The target was a ParE-like toxin domain-containing protein from Cedecea sp. NFIX57.

Target sequence: MPRTNVVEAVPGLTLASPAPPACLSKANRQVMAFREGAHNYCQLKDRRQKGVLKINVGPFWRLFSRNNGESWVLMTHERYDTERKKKR

Starting antibody Fv, with VH and VL each numbered sequentially: VH: EVQLVQSGAEVKKPGESLKISCQAFGYSFTDYAIEWIRQMPGQGLEWIGLIYTGTSDTNYNENFKGQATLSADKSSSTAYLQWSSLKASDTAMYFCARVKFLGGPGRELDYWGQGTMVTVSS VL: DVVMTQTPLSLPVTPGEPASISCTSGQSLLNSFGITLLHWYLQKPGQSPKLLIYKASNRFSGVPDRFSGSGSGTDFTLKISRVEAEDVGVYFCSQSLRSTVTFGQGTKLEIK

Predicted complex (target, then binder):
């Protein structure tokens, strides 16, 4: 338990696995920016489902949403590559 | 019942600082952001900034950076607006209001505090 | 910042008659997900603003059905089908498309 680096996720953000506090802090800022209207996301093409979105959090982490940014999951870029290929 | 209760009216002199409280009742404080808005006498509404109460992350109207500071105390479910070096033109009613961020972009301000009148006179 | 313009600024109305308030934005308020980020608030005399209509056309909880919102893009309308004495106050439109929230100038609804 770090004595100085506790970071909580903003509402609507969950973690697929534990992330370093600095990474989670950056992810929080990205979700906040999205909610405030920033175009910090890529909309992924999907013939059957709109609202599949990605936000980069540095080179190694991704925020992923399947519901128009209503909620987000923070994951490694490797896990994201697997998840974006899954059919829903 | 959702309620935001603000601290009482204040009379200040130019150059003094201000700290207004906004205490939340009836909901989970960290599930919502708090936004701050002011209304100068006889005028419209001007957005000051917001704070995510769970993380203390903030965003400010560019016009008020360096003057306004937002903070939150999760243990007391209270948000604060601090304003440095008040001018007579800062005389206004100051409101806090909440916004729910679950469900994507929206930022409608569904419940407002009763307001705190701040009068700055020499 | 997105400029929000309301007309009229003053609206005297006889009780029982309809009222209509226009709000125009300097740019489209439709986001890329098809959500219109335009809201209406009512500030009754001596009170704080209260949410009336959100996302252009949705009535907030407890708002009477005589209030309706419509419009898209840059042009929006708030209608009151039959004005009652309790409806007096200042009506504001607001946009939340961008980080900086902006409001219209307000429309003061008064009983003649």
């Amino acid at each position: 338990m770090p004595r100085t680096n506790v970071v909580e996720a903003v509402p609507g953000l969950t973690l697929a696995s534990p992330a370093p506090p600095a990474c989670l802090s950056k992810a929080n800022r990205q979700v906040m920016a999205f909610r405030e209207g920033a175009h910090n996301y890529c909309q992924l093409k999907d013939r059957r489902q709109k609202g599949v979105l990605k936000i980069n959090v540095g080179p190694f982490w991704r925020l992923f949403s399947r519901n128009n940014g209503e909620s987000w999951v923070l994951m490694t870029h490797e896990r994201y590559d697997t998840e974006r290929k899954k059919k829903r | 019942e959702v309620q935001l209760v603000q601290s009482g009216a204040e009379v200040k002199k130019p150059g003094e600082s201000l700290k207004i409280s906004c205490q939340a009742f009836g909901y989970s404080f960290t599930d919502y952001a708090i936004e701050w808005i002011r209304q100068m006498p006889g005028q419209g509404l001007e957005w000051i900034g917001l704070i995510y109460t769970g993380t203390s992350d903030t965003n400010y109207n560019e016009n008020f950076k360096g003057q306004a500071t937002l903070s939150a105390d999760k243990s007391s479910s209270t948000a604060y607006l601090q304003w440095s070096s008040l001018k007579a033109s800062d005389t206004a009613m100051y409101f806090c209001a909440r916004v729910k961020f679950l469900g994507g972009p929206g930022r409608e301000l569904d419940y407002w505090g009763q307001g705190t009148m701040v009068t700055v006179s020499s | 910042d997105v400029v929000m313009t309301q007309t009229p600024l003053s609206l005297p109305v006889t009780p029982g008659e309809p009222a209509s308030i226009s709000c125009t934005s300097g740019q489209s308020l439709l986001n890329s997900f098809g959500i219109t980020l335009l809201h209406w608030y009512l500030q009754k005399p001596g009170q704080s603003p209260k949410l009336l209509i959100y996302k252009a056309s949705n009535r907030f909880s407890g708002v009477p059905d005589r209030f309706s919102g419509s419009g898209s893009g840059t042009d929006f309308t708030l209608k009151i089908s039959r004005v009652e004495a309790e409806d007096v106050g200042v009506y504001f439109c607001s946009q939340s498309l961008r980080s900086t929230v902006t409001f219209g100038q307000g429309t003061k609804l008064e009983i003649k």

All structures and binding effects here were predictions from modelled interfaces, and none was measured.

## Round 1

VH Phe101→Leu + VL Ser99→Lys scored above the starting design and became the reference. The start had no reliable pose, so there were no old contacts to compare. Leu101, in CDR-H3, now lay against target Pro11 and made a backbone hydrogen bond to target Arg35. Lys99, in CDR-L3, bonded backbone to backbone with target Glu36. Neither substitution could be credited alone.

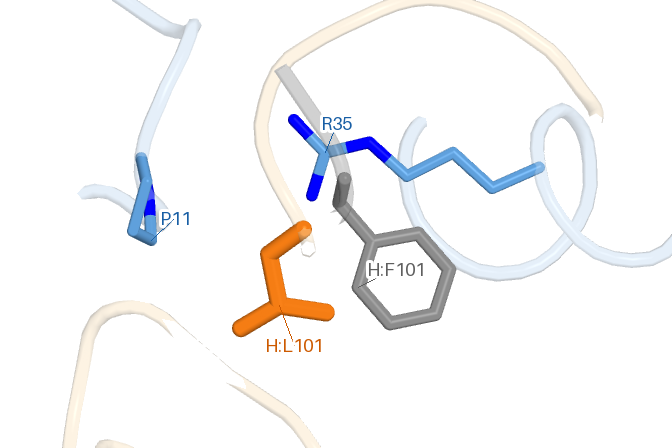
VH Phe101→Leu beside target Pro11 and Arg35, with the old side chain in gray, the new one in orange and target residues in blue. Each close-up shows one of several predicted models, with close polar atoms joined by dashes; some don't hold up in repeat predictions, and the text doesn't count them.

## Round 2

With VH Asn59→Asp + VH Leu102→Val + VL Phe33→Tyr, computed binding went down sharply, and the reference stayed. No dependable pose emerged. Asn59, in CDR-H2, had hydrogen-bonded to target Glu36, a carboxylate that aspartate might repel. Phe33, in CDR-L1, had nestled against target Phe34, Tyr41, Leu53 and Asn68, a largely nonpolar patch that might not accommodate a hydroxyl. Leu102, in CDR-H3, had made only glancing contacts.

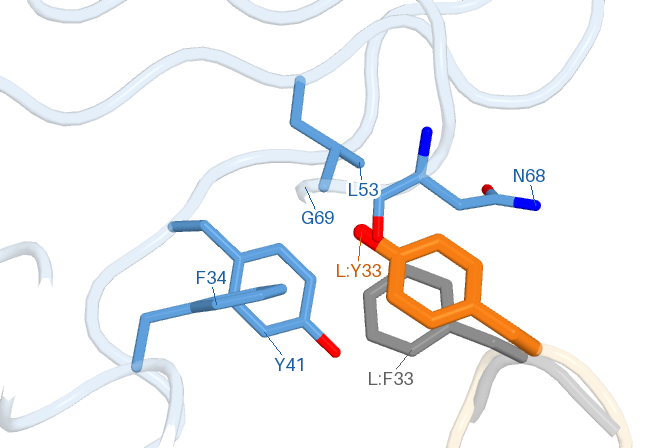
VL Phe33→Tyr, laid onto the reference pose, with target Phe34, Tyr41, Leu53 and Asn68.

## Round 3

VH Thr30→Ile + VH Asn59→Ser scored far above the reference and replaced it. Ile30, in CDR-H1, only brushed target Pro11, as threonine had, and Ser59 kept the hydrogen bond to target Glu36. The visible change was at VH Tyr52, which traded its hydrogen bond to Glu36 for one to target Arg35 and gained packing against target Val10. The smaller serine may have let CDR-H2 settle differently, though its effect was not isolated.

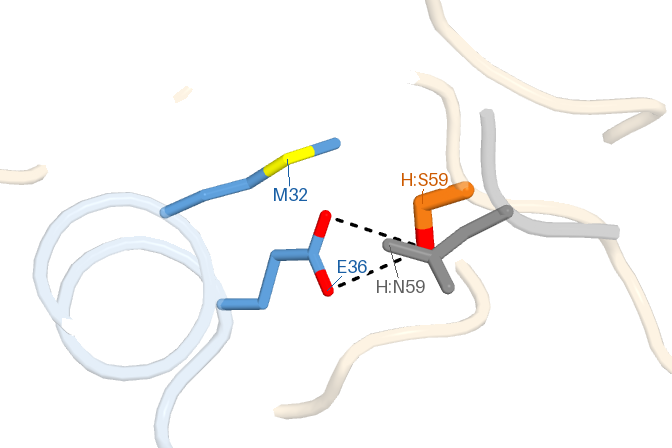
VH Asn59→Ser near target Met32 and Glu36.

## Round 4

VH Ser59→Asp + VH Leu102→Tyr fell far below the reference and was dropped. The model could no longer place the antibody with confidence. Ser59 had bonded to target Glu36, and Leu102 had rested on target Pro11. Aspartate again brought a like charge toward Glu36, while tyrosine may have been too bulky beside Pro11. Both Asp59 variants also altered position 102, so the two explanations remained entangled.

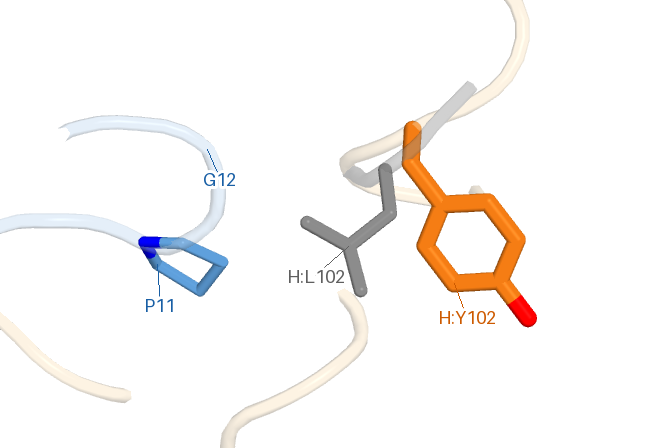
VH Leu102→Tyr, overlaid on the reference pose, beside target Pro11 and Gly12.

## Round 5

Computed binding went down steeply with VH Gly103→Leu + VL Leu97→Met, and neither was kept. VH position 103 grazed target Glu70 before and after, and VL position 97 stayed in faint contact with target Glu36 and Gly37. The contacts did not explain the loss. Glycine permits backbone angles that leucine disfavors, so the shape of CDR-H3 may have suffered.

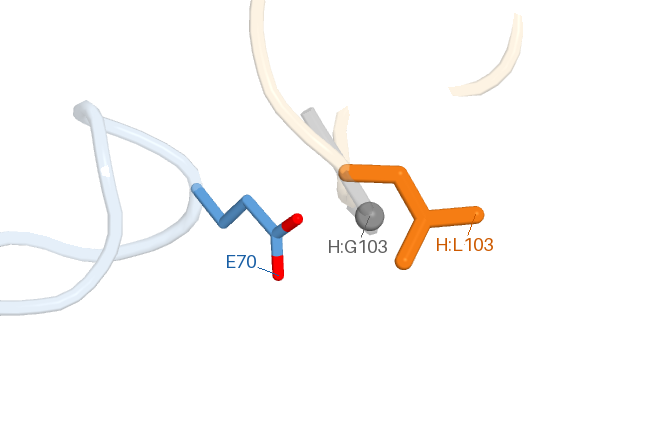
VH Gly103→Leu next to target Glu70.

## Round 6

VH Thr55→Asn + VH Ser59→Asn + VH Leu101→Phe scored well below the reference, which stood. The pose shifted. Phe101 leaned on target Arg35, without leucine's backbone hydrogen bond to it or packing against target Pro11. VH Leu102 also left Pro11, while VH Tyr52 gained contact there. Asn59 still bonded to target Glu36, and Asn55 remained only loosely engaged. The larger ring at 101 may have displaced CDR-H3.

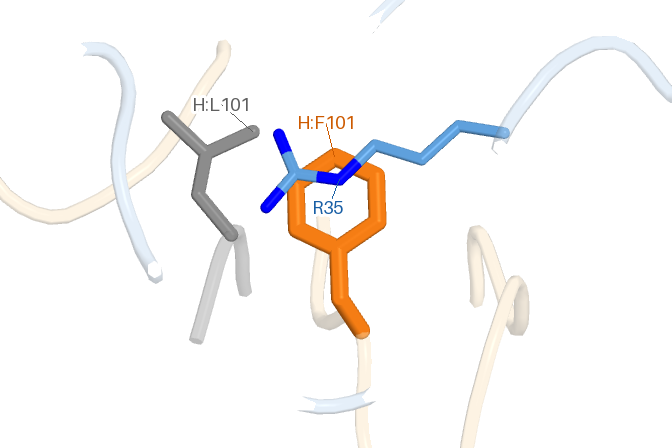
VH Leu101→Phe by target Arg35, with the old binder laid onto the new pose.

## Round 7

For VH Arg107→Lys + VL Phe33→Ser, computed binding went down by a wide margin, leaving the reference unchanged. Lys107, in CDR-H3, gained a hydrogen bond to the backbone of target Arg35, which arginine had only skimmed. Ser33, however, retained just target Asn68 and lost target Phe34, Tyr41 and Leu53. Removing the ring from that nonpolar patch probably cost more than the new bond returned.

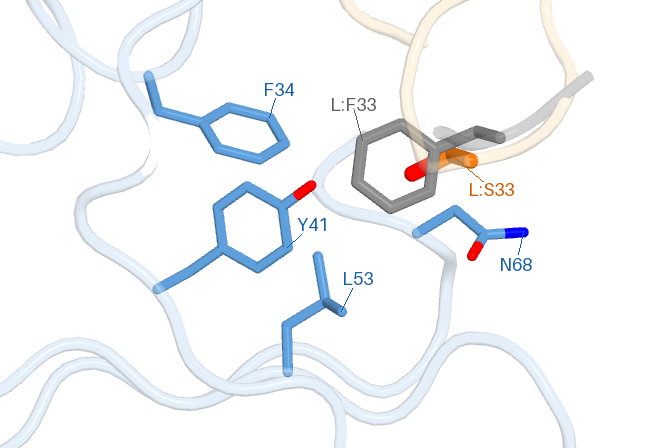
VL Phe33→Ser among target Phe34, Tyr41, Leu53 and Asn68.

## Round 8

VH Tyr52→Arg + VL Phe33→Tyr scored far below the reference and was discarded. Its pose was unresolved. Tyr52, in CDR-H2, had pressed against target Val10 and Met32 while hydrogen-bonding to target Arg35. Arginine removed the aromatic surface and could have set one positive charge against another. Tyr33 again accompanied a lost pose, but again not on its own.

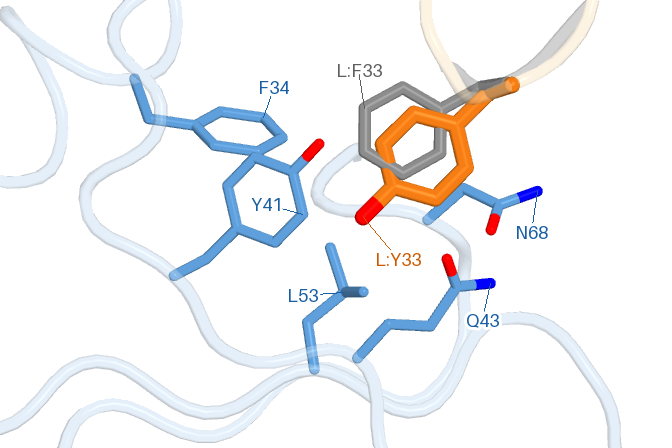
VL Phe33→Tyr, superposed on the reference pose, near target Phe34, Tyr41, Gln43, Leu53 and Asn68.

## Round 9

VL Phe33→Ala + VL Leu97→Gly scored below the reference and was not carried forward. Like serine, Ala33 kept only target Asn68, suggesting that a small side chain could not span the patch, whether polar or not. Gly97 stayed marginal to the interface. VH Tyr52 and Thr55 gained packing on target Pro11 and Glu8, respectively, while VH Leu101 lost its backbone bond to target Arg35.

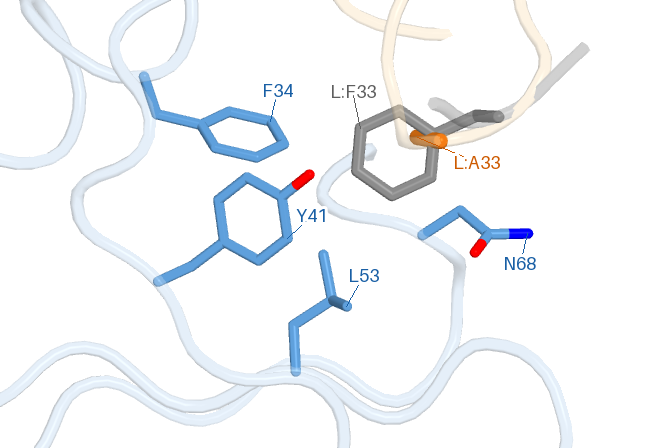
VL Phe33→Ala facing target Phe34, Tyr41, Leu53 and Asn68.

## Round 10

Computed binding went up with VH Ile30→Val + VH Leu50→Tyr + VH Thr55→Ser, and this became the reference. Leu50, in CDR-H2, had scarcely reached target Met32 and Glu36. Tyrosine packed against both helix residues and hydrogen-bonded to Glu36, a natural use of a ring tipped with a hydroxyl. Val30 and Ser55 replaced faint contacts with packing on target Val7 and Glu8, respectively.

Elsewhere in VH, Tyr52 gained target Pro11, Asp57 bonded to target Asn28, and framework Lys74 met target Val7. The broader contact apparently outweighed the loss of VH Leu101's backbone bond to target Arg35.

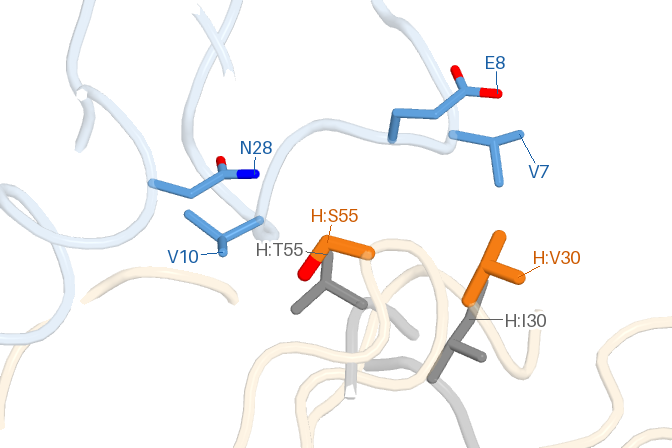
VH Thr55→Ser + VH Ile30→Val with target Val7, Glu8, Val10 and Asn28.

## Round 11

VH Tyr50→Leu + VH Gly103→Asn + VL Ser32→Met landed far below the reference and was set aside. Leu50 lost target Glu36 and barely reached target Met32. VH Tyr52 lost its bond to target Arg35, and VH Ser55 came away from target Glu8. Asn103 made only scattered light contacts, while VL Met32, in CDR-L1, gained packing on target His39. The loosening of CDR-H2 offered a plausible explanation.

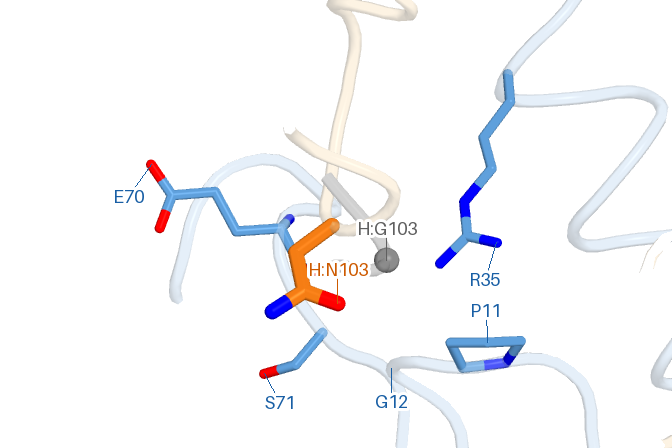
VH Gly103→Asn near target Pro11, Gly12, Arg35 and Glu70.

## Round 12

After VH Tyr50→Leu + VH Asp57→Glu + VL Lys99→Ser, computed binding went down heavily, and the reference held. No convincing pose remained. Asp57, in CDR-H2, had hydrogen-bonded to target Asn28, formed a salt bridge with target Arg29 and packed against target Met32. Glutamate kept the charge but may have been too long for that arrangement. The other substitutions replaced residues that had both packed against and bonded to target Glu36.

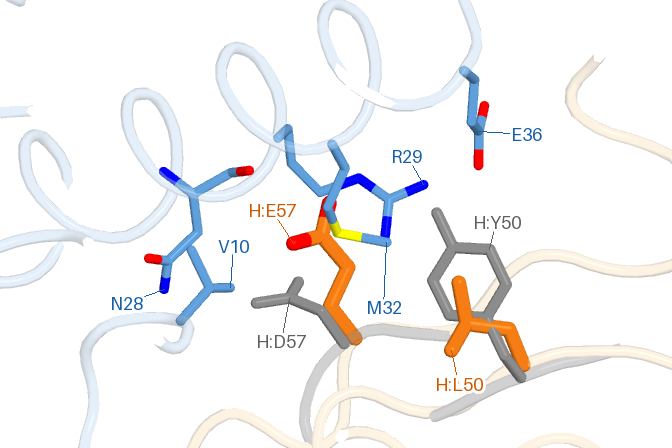
VH Asp57→Glu + VH Tyr50→Leu, placed on the reference pose, with target Asn28, Arg29, Met32 and Glu36.

## Round 13

VH Tyr32→Trp + VH Tyr50→Lys scored much below the reference and was not retained. Lys50 packed against target Glu36 and formed a salt bridge with it, but gave up target Met32. Trp32, in CDR-H1, made no consistent contact where tyrosine had brushed target Pro11. VH Val30 lost target Val7, and VH Tyr52 lost both Pro11 and its bond to target Arg35. Charge pairing apparently could not offset these losses.

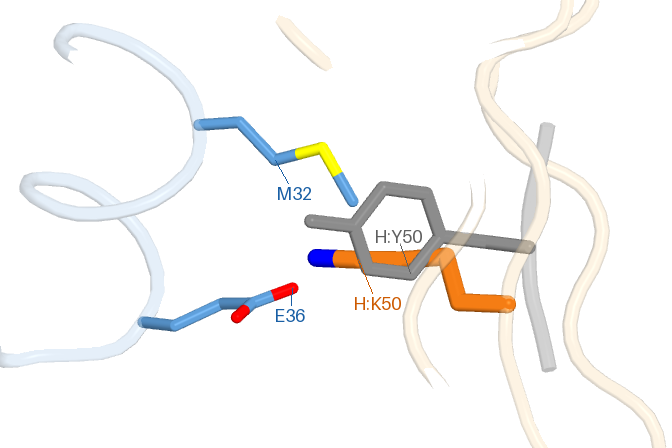
VH Tyr50→Lys beside target Met32 and Glu36.

## Round 14

VH Tyr50→Leu + VH Tyr52→Phe sent computed binding far down, so the reference remained. The pose became uncertain. Phenylalanine kept a ring that could in principle cover target Val10, Pro11 and Met32, but lacked the hydroxyl to bond with target Arg35. Leucine likewise could not replace the bond to target Glu36. Earlier references had held a pose with Leu50, so the Tyr52 hydroxyl may have mattered, though other positions also differed.

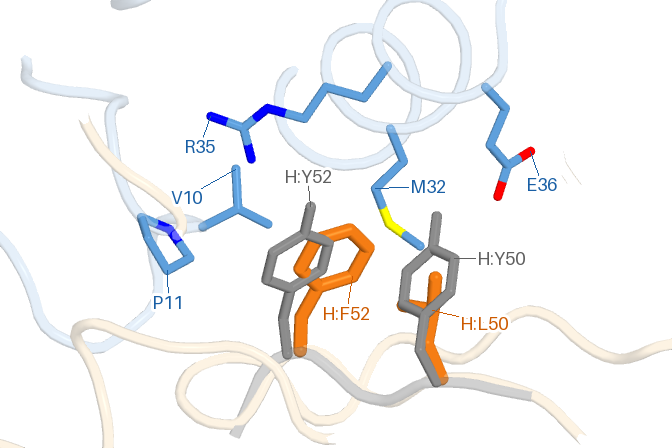
VH Tyr52→Phe + VH Tyr50→Leu, overlaid on the reference pose, with target Val10, Pro11, Met32, Arg35 and Glu36.

## Round 15

VH Ser55→Glu + VH Thr58→Gln scored far below the reference and was dropped. It yielded no trustworthy pose. Ser55 had sat against target Glu8, where glutamate would add both bulk and a like charge. Thr58, also in CDR-H2, had bonded to target Arg29 through its backbone. Glutamine could in principle do the same, so any harm from it was probably indirect.

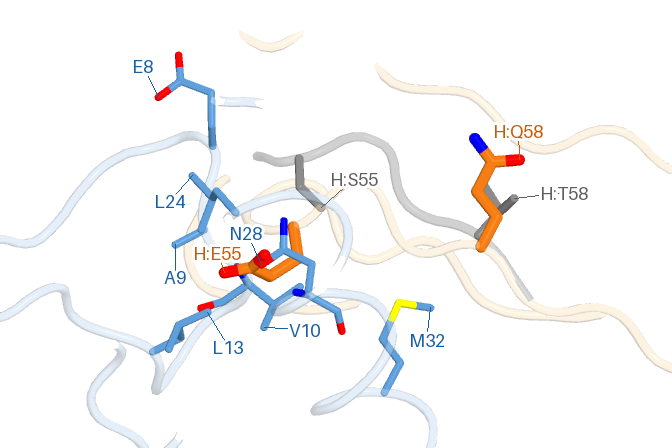
VH Ser55→Glu + VH Thr58→Gln, laid onto the reference pose, near target Glu8, Val10, Asn28 and Met32.

## Round 16

With VH Tyr50→Leu + VH Ser55→Asp, computed binding again went down sharply, and the reference was kept. The antibody had no well-defined placement. Leucine removed the tyrosine that had engaged target Met32 and Glu36, and aspartate put a carboxylate near target Glu8. Asparagine, glutamate and aspartate at 55 had all appeared in poorer designs, consistent with a preference for a small hydroxyl side chain, although none was tested alone.

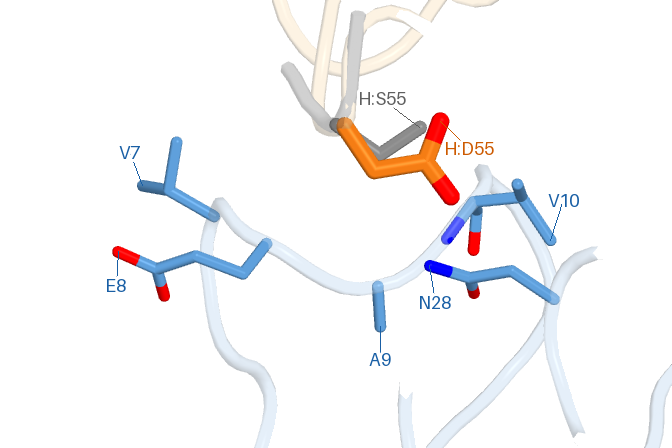
VH Ser55→Asp, superposed on the reference pose, beside target Val7, Glu8, Val10 and Asn28.

## Round 17

VH Asp57→Lys + VH Arg107→Leu came in far below the reference and was discarded. No reliable pose was found. Lysine reversed the charge that had paired with target Arg29, and probably disturbed the contacts with target Asn28 and Met32 too. Arg107 had only grazed target Arg35, making position 57 the likelier cause.

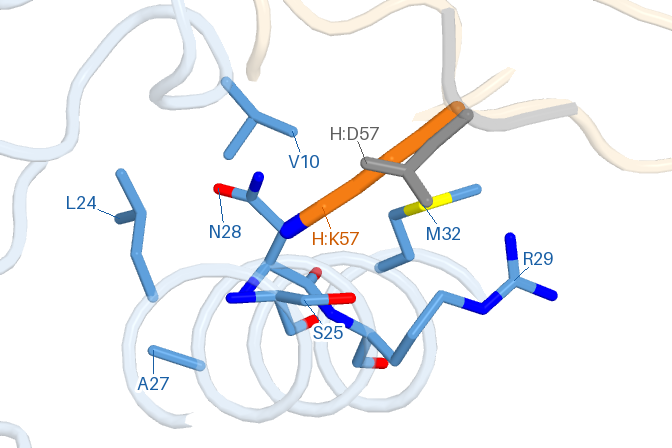
VH Asp57→Lys, placed on the reference pose, with target Asn28, Arg29 and Met32.

## What the predictions favored

The best design came from round 10 and scored far above the start, with a confidently predicted interface. It carried VH Thr30→Val + VH Leu50→Tyr + VH Thr55→Ser + VH Asn59→Ser + VH Phe101→Leu + VL Ser99→Lys.

Final sequence: VH: EVQLVQSGAEVKKPGESLKISCQAFGYSFVDYAIEWIRQMPGQGLEWIGYIYTGSSDTSYNENFKGQATLSADKSSSTAYLQWSSLKASDTAMYFCARVKLLGGPGRELDYWGQGTMVTVSS VL: DVVMTQTPLSLPVTPGEPASISCTSGQSLLNSFGITLLHWYLQKPGQSPKLLIYKASNRFSGVPDRFSGSGSGTDFTLKISRVEAEDVGVYFCSQSLRKTVTFGQGTKLEIK

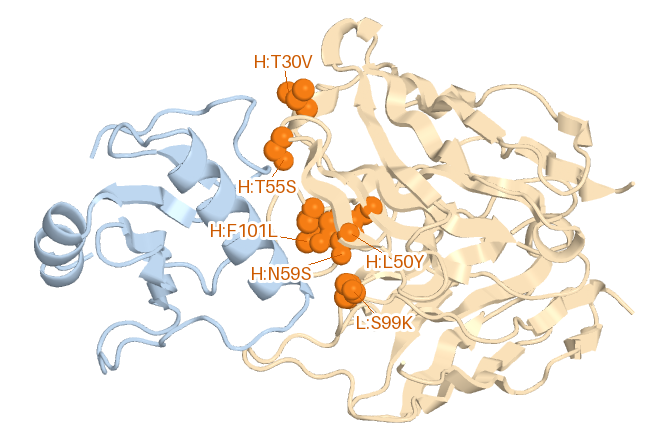
The final complex, with the target in pale blue, the binder in pale orange and side chains that differ from the start as orange spheres.

CDR-H2 carried much of the modelled interface. The predictions favored tyrosines at VH 50 and 52, with rings covering target Met32 and, from 52, target Val10 and Pro11, and with hydrogen bonds to target Glu36 and Arg35. They favored a short acid at VH 57 for target Asn28 and Arg29, beside the backbone bond from VH Thr58. Small, neutral serines suited VH 55 and 59, facing target Glu8 and Glu36, while VH Val30 and Lys74 covered target Val7.

In VL, they favored phenylalanine at 33, against target Phe34, Tyr41, Leu53 and Asn68. VL Lys99 met target Glu36 through packing and a backbone bond.

Because substitutions always came in combination, the cautions were inferences. The predictions argued against acids at VH 55 or 59, a longer or positive residue at VH 57, replacing either CDR-H2 tyrosine or VH Gly103, and shrinking or hydroxylating VL Phe33.